The target is a dinitrogenase iron-molybdenum cofactor protein, or possibly a single domain of one, and the binder is a helical minibinder of 73 residues.

Target sequence: MKIAISDAGDGFVAQHFGHCPLFTVIEVDKNKLLSKEVIKNPGHQPGFLPRFLHEKGVNKIVAGGMGQRAINIFEEFNIKVVIGVTGSIDDVIEKILQGTLGEGENLCDH

Starting binder sequence: SNNMTASEILREVTRIYDEEGMASMIRGDDRGLEMMARVLRRNGLSEEEVYYVLWELFNQGNSREIEEYIENR

Predicted starting complex, target first:
Amino acid sequence: MKIAISDAGDGFVAQHFGHCPLFTVIEVDKNKLLSKEVIKNPGHQPGFLPRFLHEKGVNKIVAGGMGQRAINIFEEFNIKVVIGVTGSIDDVIEKILQGTLGEGENLCDH
Amino acid sequence: SNNMTASEILREVTRIYDEEGMASMIRGDDRGLEMMARVLRRNGLSEEEVYYVLWELFNQGNSREIEEYIENR
């Protein structure tokens, strides 16, 4: 499973998925971290990000916040969305590996 | 330049998003994005303002904030 984490560039999860400078992409198998890479947000046209991440094999995206229109596009690409996540990237990775990261359907309607 | 209100502009762009923009993004083409951008340009928005509106519509979806932005630009 590949998971993209919106990365603010300072070691913490970004508050808005679309304006983050980086994505930390991890590959996990159960509780094992298989790989970790940091990629630049290609930041371009609206809607490019869901396709871009889909083509990288991403199955889940983690962010502080995301609008419903973006959520809908990610879901069309079968990318599960987890929002309302805060803290350091390393802490989020640890929670993912331990299965303790919340998967609530907490839609951020801003 | 067009005489559409901010509310009318946003409504038209949102309609295009729902009818064409989402499908266009899924296909990986810019047809829907260009249709939305054309409405905004026709109504006097600069390229920077077009980018901001389209990005905010996609990313946050807060119609009130976007409408106020168009109205007060």

The site draws on three stretches of the target. The first, H16 to H19, places F17 and G18 between two histidines. The second, G43 to R51, runs from a loop into a helix and offers backbone groups alongside the nonpolar P46 and L49. The third, M66 to F77, is mostly helical and presents A70 and I73 between the charged R69 and E76.

The starting binder meets this surface chiefly through helix 4, which carries W55 and F58, and helix 2. Each candidate is compared with the parent, meaning the best design up to that point. All structures and binding effects described here are model predictions, and experiments might show something different.

## Candidate 1: D18T

D18, in binder helix 1, only grazes target R69. Substituting threonine leaves predicted binding about the same, and the parent stays. T18 has no stable contact with the target, while binder Y51 gains a hydrogen bond to the backbone of target G43. The aspartate seems too loosely associated with the arginine for its charge to matter much.

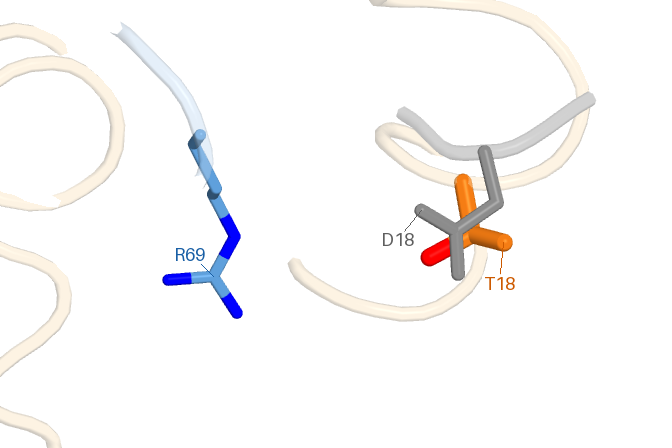
D18T beside target R69, with the old side chain in gray, the new one in orange and the target in blue. Here and below, any dashes link polar atoms that lie close in one sampled model; the text counts only contacts that most of the models share.

## Candidate 2: L57V

In binder helix 4, L57 lies against target R69. The shorter valine is expected neither to help nor to hurt, and is not kept. V57 hydrogen-bonds to R69 through its backbone. Binder I26 and Q60 pick up target I73 and Q68 respectively, while binder N59 loses target F17 and G67, so gains and losses may cancel.

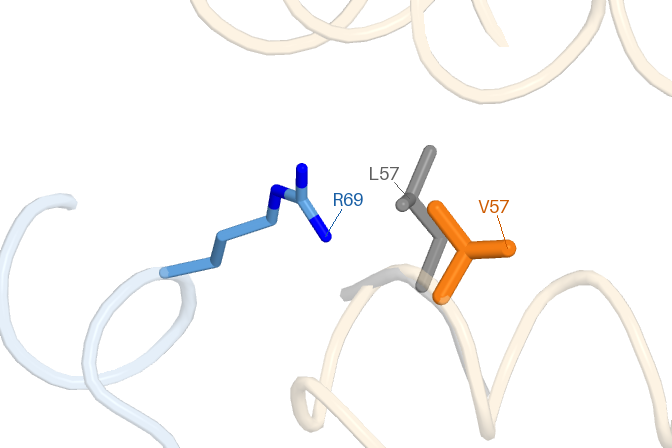
L57V, shown with target R69.

## Candidate 3: Q60Y

Tyrosine replaces Q60, a helix 4 residue in glancing contact with target H16 and G67. The candidate is a comparable predicted binder and does not displace the parent. The ring rests against target H16 and H19, and binder L54 gains contact with target P46 as binder F58 loses it. Covering the histidines apparently adds little.

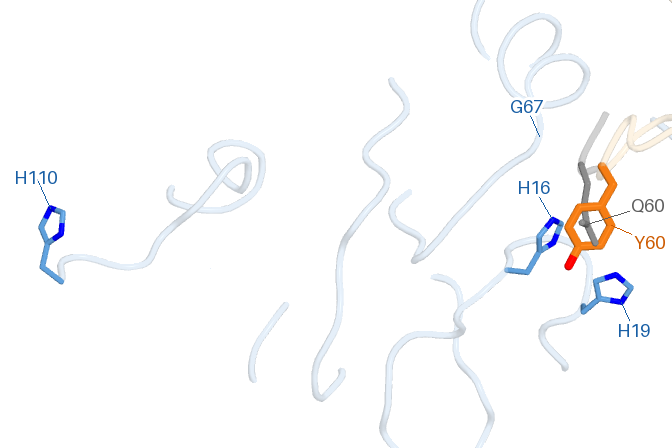
Q60Y among target H16, H19, G67 and H110.

## Candidate 4: L57I

Binder L57, which leans on target R69, becomes its isomer isoleucine. Predicted binding is essentially unchanged, so leucine remains. I57 scarcely reaches R69, binder I26 and Q60 gain the same contacts as with valine, and the backbone of binder R27 loses its hydrogen bond to target R51. Both branched replacements suggest that the exact shape of this side chain is not critical.

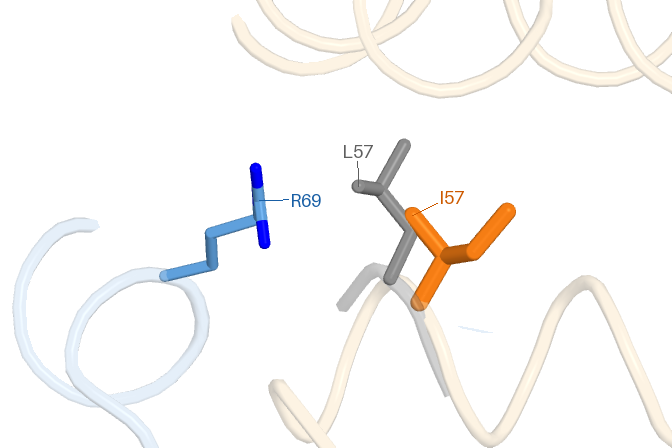
L57I next to target R69.

## Candidate 5: Y51E

Y51 of binder helix 4 hydrogen-bonds to the backbone of target H44. Glutamate in its place makes no appreciable difference to predicted binding and is not carried forward. E51 makes no lasting contact, which implies that the tyrosine's hydrogen bond is dispensable, perhaps because water can satisfy the same backbone group.

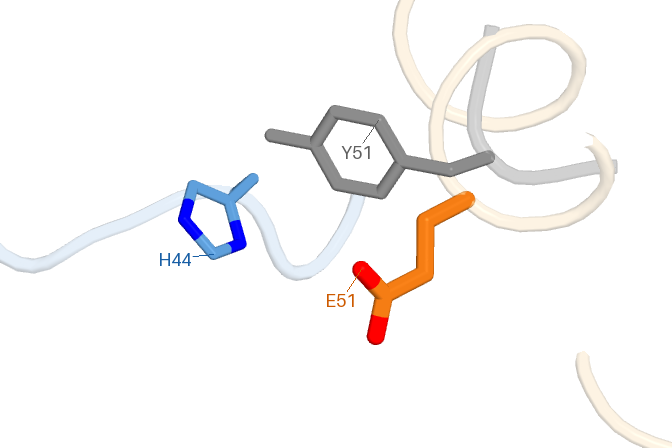
Y51E, shown with target H44.

## Candidate 6: Q60I

Here isoleucine replaces binder Q60, which brushes target H16 and G67. The prediction is level with that of the parent, which is retained. I60 sits against target H16 and H19, and binder I26 reaches target I73. As with tyrosine, extra nonpolar surface on these histidines appears to bring no net benefit.

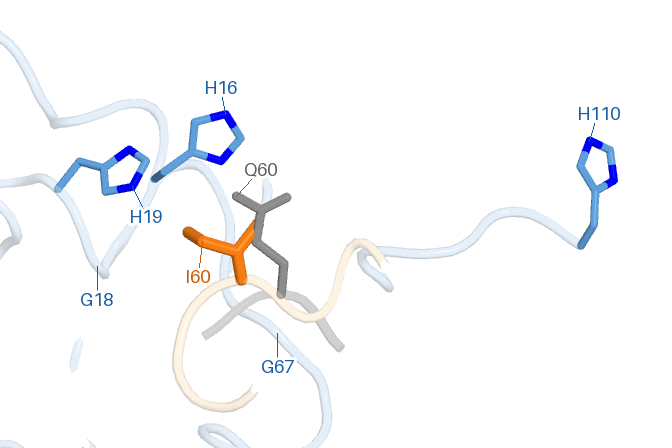
Q60I with target H16, G18, H19, G67 and H110.

## Candidate 7: N62D

N62 lies in the loop after binder helix 4 and has no consistent target partner. Aspartate is neutral for predicted binding and is not adopted. D62 is equally unengaged, so the added charge probably has nothing to pair with.

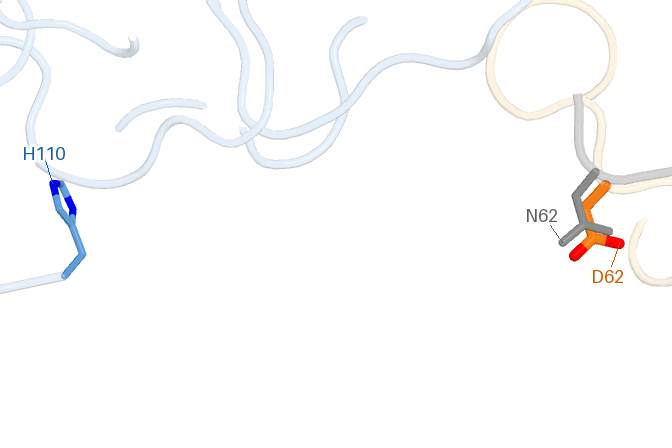
N62D, shown with target H110.

## Candidate 8: D30E

D30, in binder helix 3, just reaches target Q45. Lengthening it to glutamate gives a similar predicted binder, and the parent stands. The added methylene lets E30 settle against Q45, but contact between two flexible polar side chains is probably worth little.

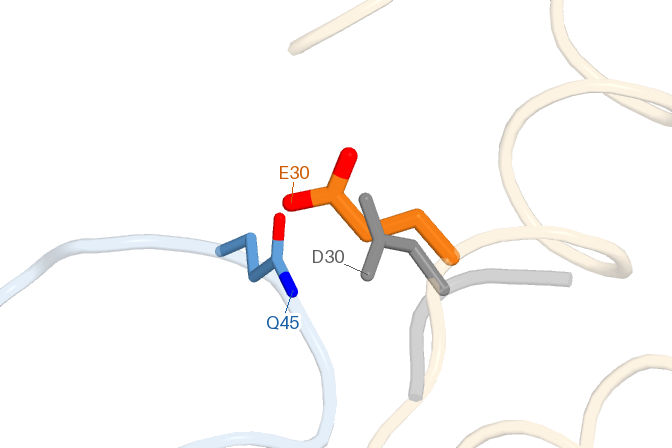
D30E beside target Q45.

## Candidate 9: D18N

This substitution keeps the shape of binder D18, at the fringe of target R69, while removing its charge. No real change in binding is expected, and the parent is kept. Like threonine, asparagine holds no persistent contact, supporting the view that position 18 is peripheral.

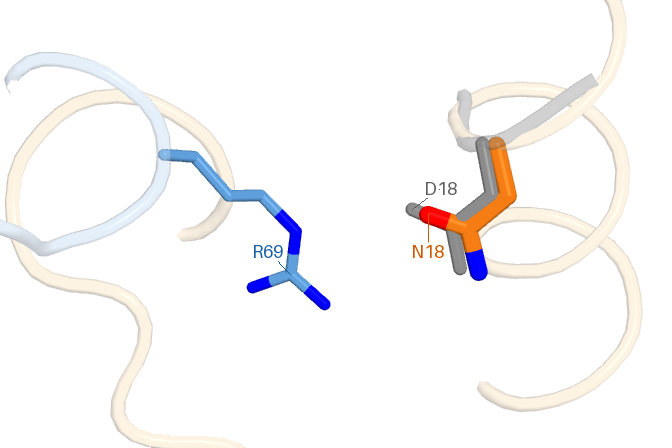
D18N, shown with target R69.

## Candidate 10: N59Y

N59, in binder helix 4, touches target F17 and shares a backbone-to-backbone hydrogen bond with target G67. With tyrosine here the design is a better predicted binder, and it becomes the parent.

Y59 keeps both interactions, extends to target G18, L49 and A70, and hydrogen-bonds to the backbone of target G47. The likely advantage is that a rigid ring fills space between all three stretches of the site, while its hydroxyl can satisfy a backbone group. Other contacts shift too: binder Q60 gains a hydrogen bond to target H16, binder R27 loses one to target R51, and binder M25 and F58 lose contact with target P46.

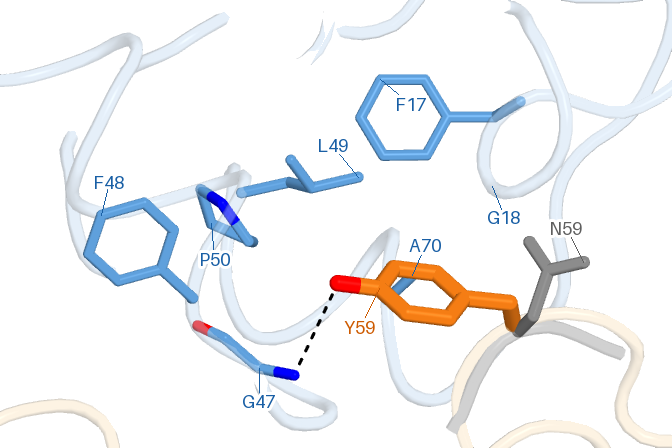
N59Y among target F17, G18, G47, F48, L49, P50 and A70.

## Candidate 11: M22Y

M22 of binder helix 2 lies across target N72, I73 and E76. Tyrosine gives much the same predicted binding and is not retained. Y22 keeps I73 and E76 and adds a hydrogen bond to the latter, but gives up N72. Binder Y51 also loses its hold on target H44 and P46, while binder F58 and Y59 gain P46, so the exchange may simply be even.

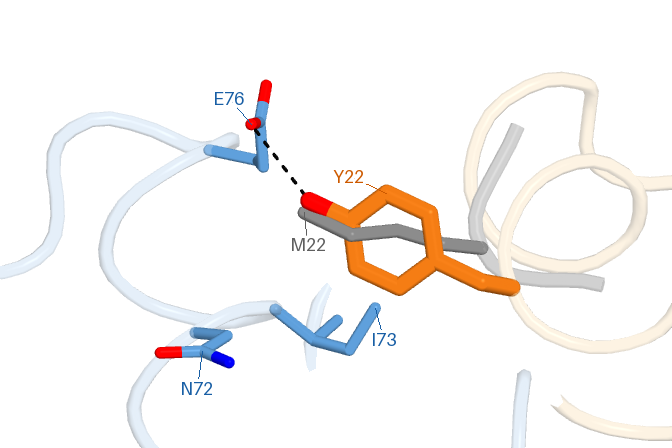
M22Y with target N72, I73 and E76.

## Candidate 12: Q60R

In the current parent, binder Q60 contacts target H16 and H19 and hydrogen-bonds to H16. Arginine is expected to have little effect, so glutamine stays. R60 retains only the packing against H16, suggesting that the hydrogen bond contributes little.

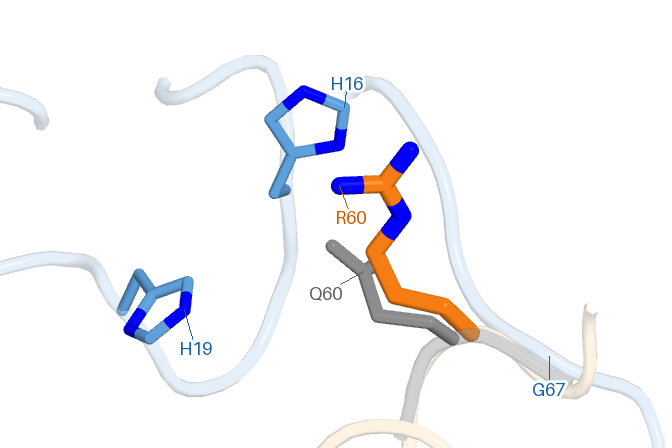
R60 of the Q60R candidate with target H16, H19 and G67.

## Candidate 13: Q60S

Serine shortens the same binder glutamine that spans target H16 and H19. Predicted binding holds steady, and the parent is unchanged. S60 leaves both histidines and only skims target G67, while binder W55 gains target L49. Since aromatic, aliphatic, charged and small replacements all fare alike, this side chain seems to carry little of the interface.

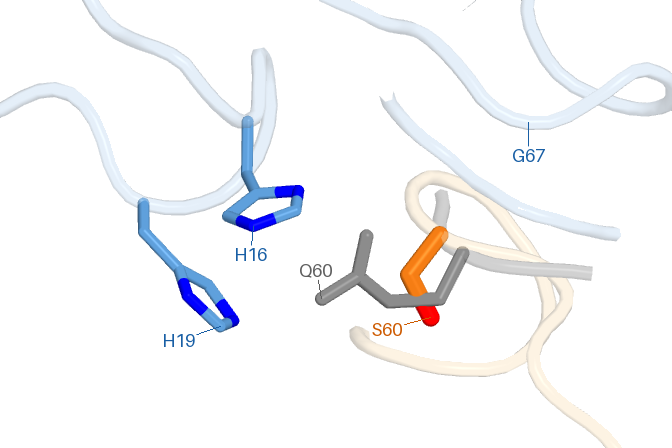
Q60S, shown with target H16, H19 and G67.

## Candidate 14: G61H

G61, in the binder loop just after helix 4, lightly touches target G67 and R69. Histidine here is expected to hurt, and the substitution is dropped. H61 lies against G67 and binder W55 gains target L49, so the contacts do not explain the decline. One possibility is that the loop needs a backbone conformation that glycine adopts more easily.

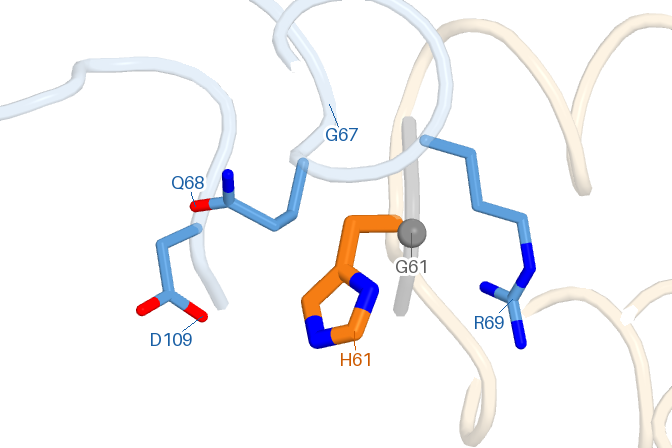
G61H with target G67, Q68, R69 and D109.

## Candidate 15: S63D

S63, at the start of binder helix 5, has no regular contact with the target. Aspartate is expected to help, and it joins N59Y in the new parent.

D63 forms a salt bridge with target R69, the probable source of the gain. Binder W55 also reaches target L49, and binder Q60 loses its hydrogen bond to target H16. Adding an acid at binder position 62, or removing one at 18, has no such effect, so placement relative to the arginine seems to matter more than net charge.

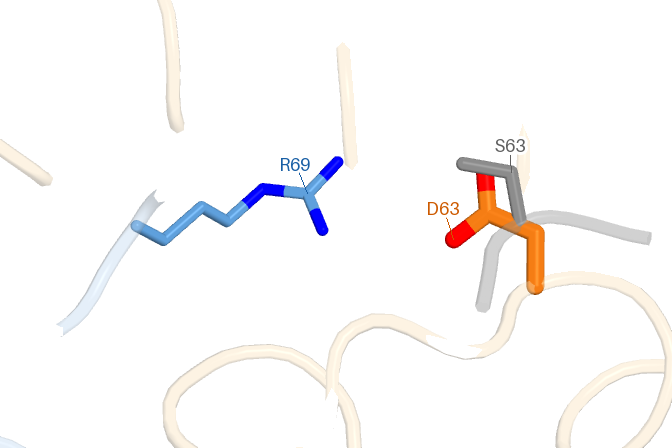
S63D beside target R69.

## Candidate 16: L54N

In this parent, L54 of binder helix 4 rests on target P46. Asparagine makes the design a poorer predicted binder, so leucine is kept. N54 hardly meets the proline. Binder Y51 also loses P46, binder W55 loses target L49, and the backbone of binder L57 loses a hydrogen bond to target R69. A short polar amide is probably a poor partner for the nonpolar proline ring, and may loosen the seating of the helix.

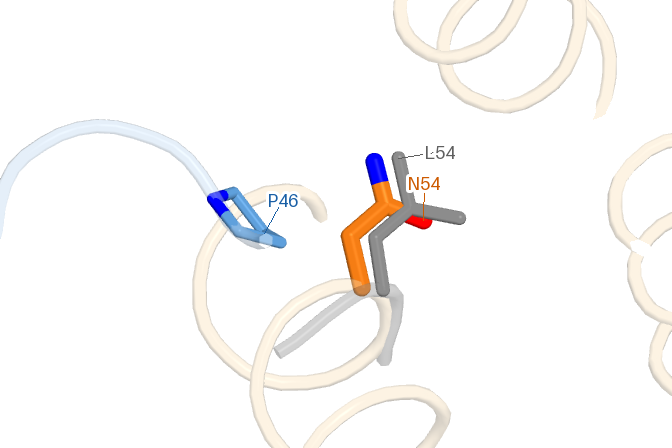
L54N next to target P46.

## Candidate 17: M25A

M25, in binder helix 2, sits against target G47 and I73. Trimming it to alanine yields a far better predicted binder, and the substitution is carried forward.

A25 makes only faint contact with target G47, F48, R51 and I73. Binder Y59, however, now lies against G47 and adds a hydrogen bond to the F48 backbone, while giving up target A70. Binder Q60 gains target H19, and binder W55 loses target Q45. The methionine may crowd the region around G47, so that removing it lets the tyrosine seat more closely, although these contacts alone do not account for so large an effect.

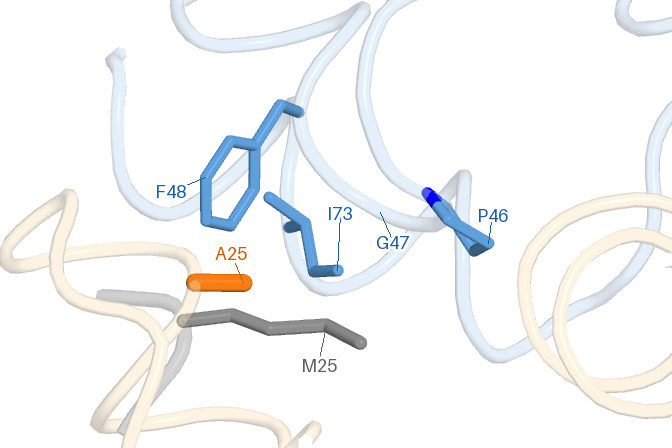
M25A with target P46, G47, F48 and I73.

## The resulting design

Candidate 17, which combines N59Y, S63D and M25A, is the best of the series. It is a far better predicted binder than the starting design, and its interface is modelled with confidence.

Final binder sequence: SNNMTASEILREVTRIYDEEGMASAIRGDDRGLEMMARVLRRNGLSEEEVYYVLWELFYQGNDREIEEYIENR

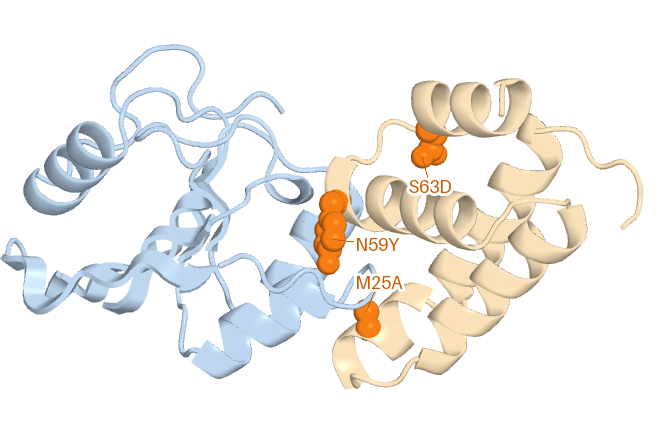
The final complex, with the target in pale blue, the binder in pale orange and the side chains that differ from the start as orange spheres.

## What the target asks of a binder

The predictions favor an interface built on the aromatic face of binder helix 4. Tyrosine at 59 reaches target F17, G18 and L49 and hydrogen-bonds to the target backbone from G47 to L49. Binder W55 and F58 cover target P46 and, respectively, L49 and I73, though their importance is inferred from contacts alone because neither is varied. The same caveat applies to binder I26, which meets target R51 and E76.

Around this core, the favored binder has a nonpolar leucine at 54 against target P46, an aspartate at 63 to pair with target R69, and a small alanine at 25 facing target G47, a choice tested only with Y59 and D63 present. Binder positions 18, 22, 30, 51, 57, 60 and 62 tolerate the substitutions tried, and added contacts there bring no predicted gain. The models argue against a long methionine at 25, a short polar asparagine at 54 or 59, and histidine in place of the loop glycine at 61.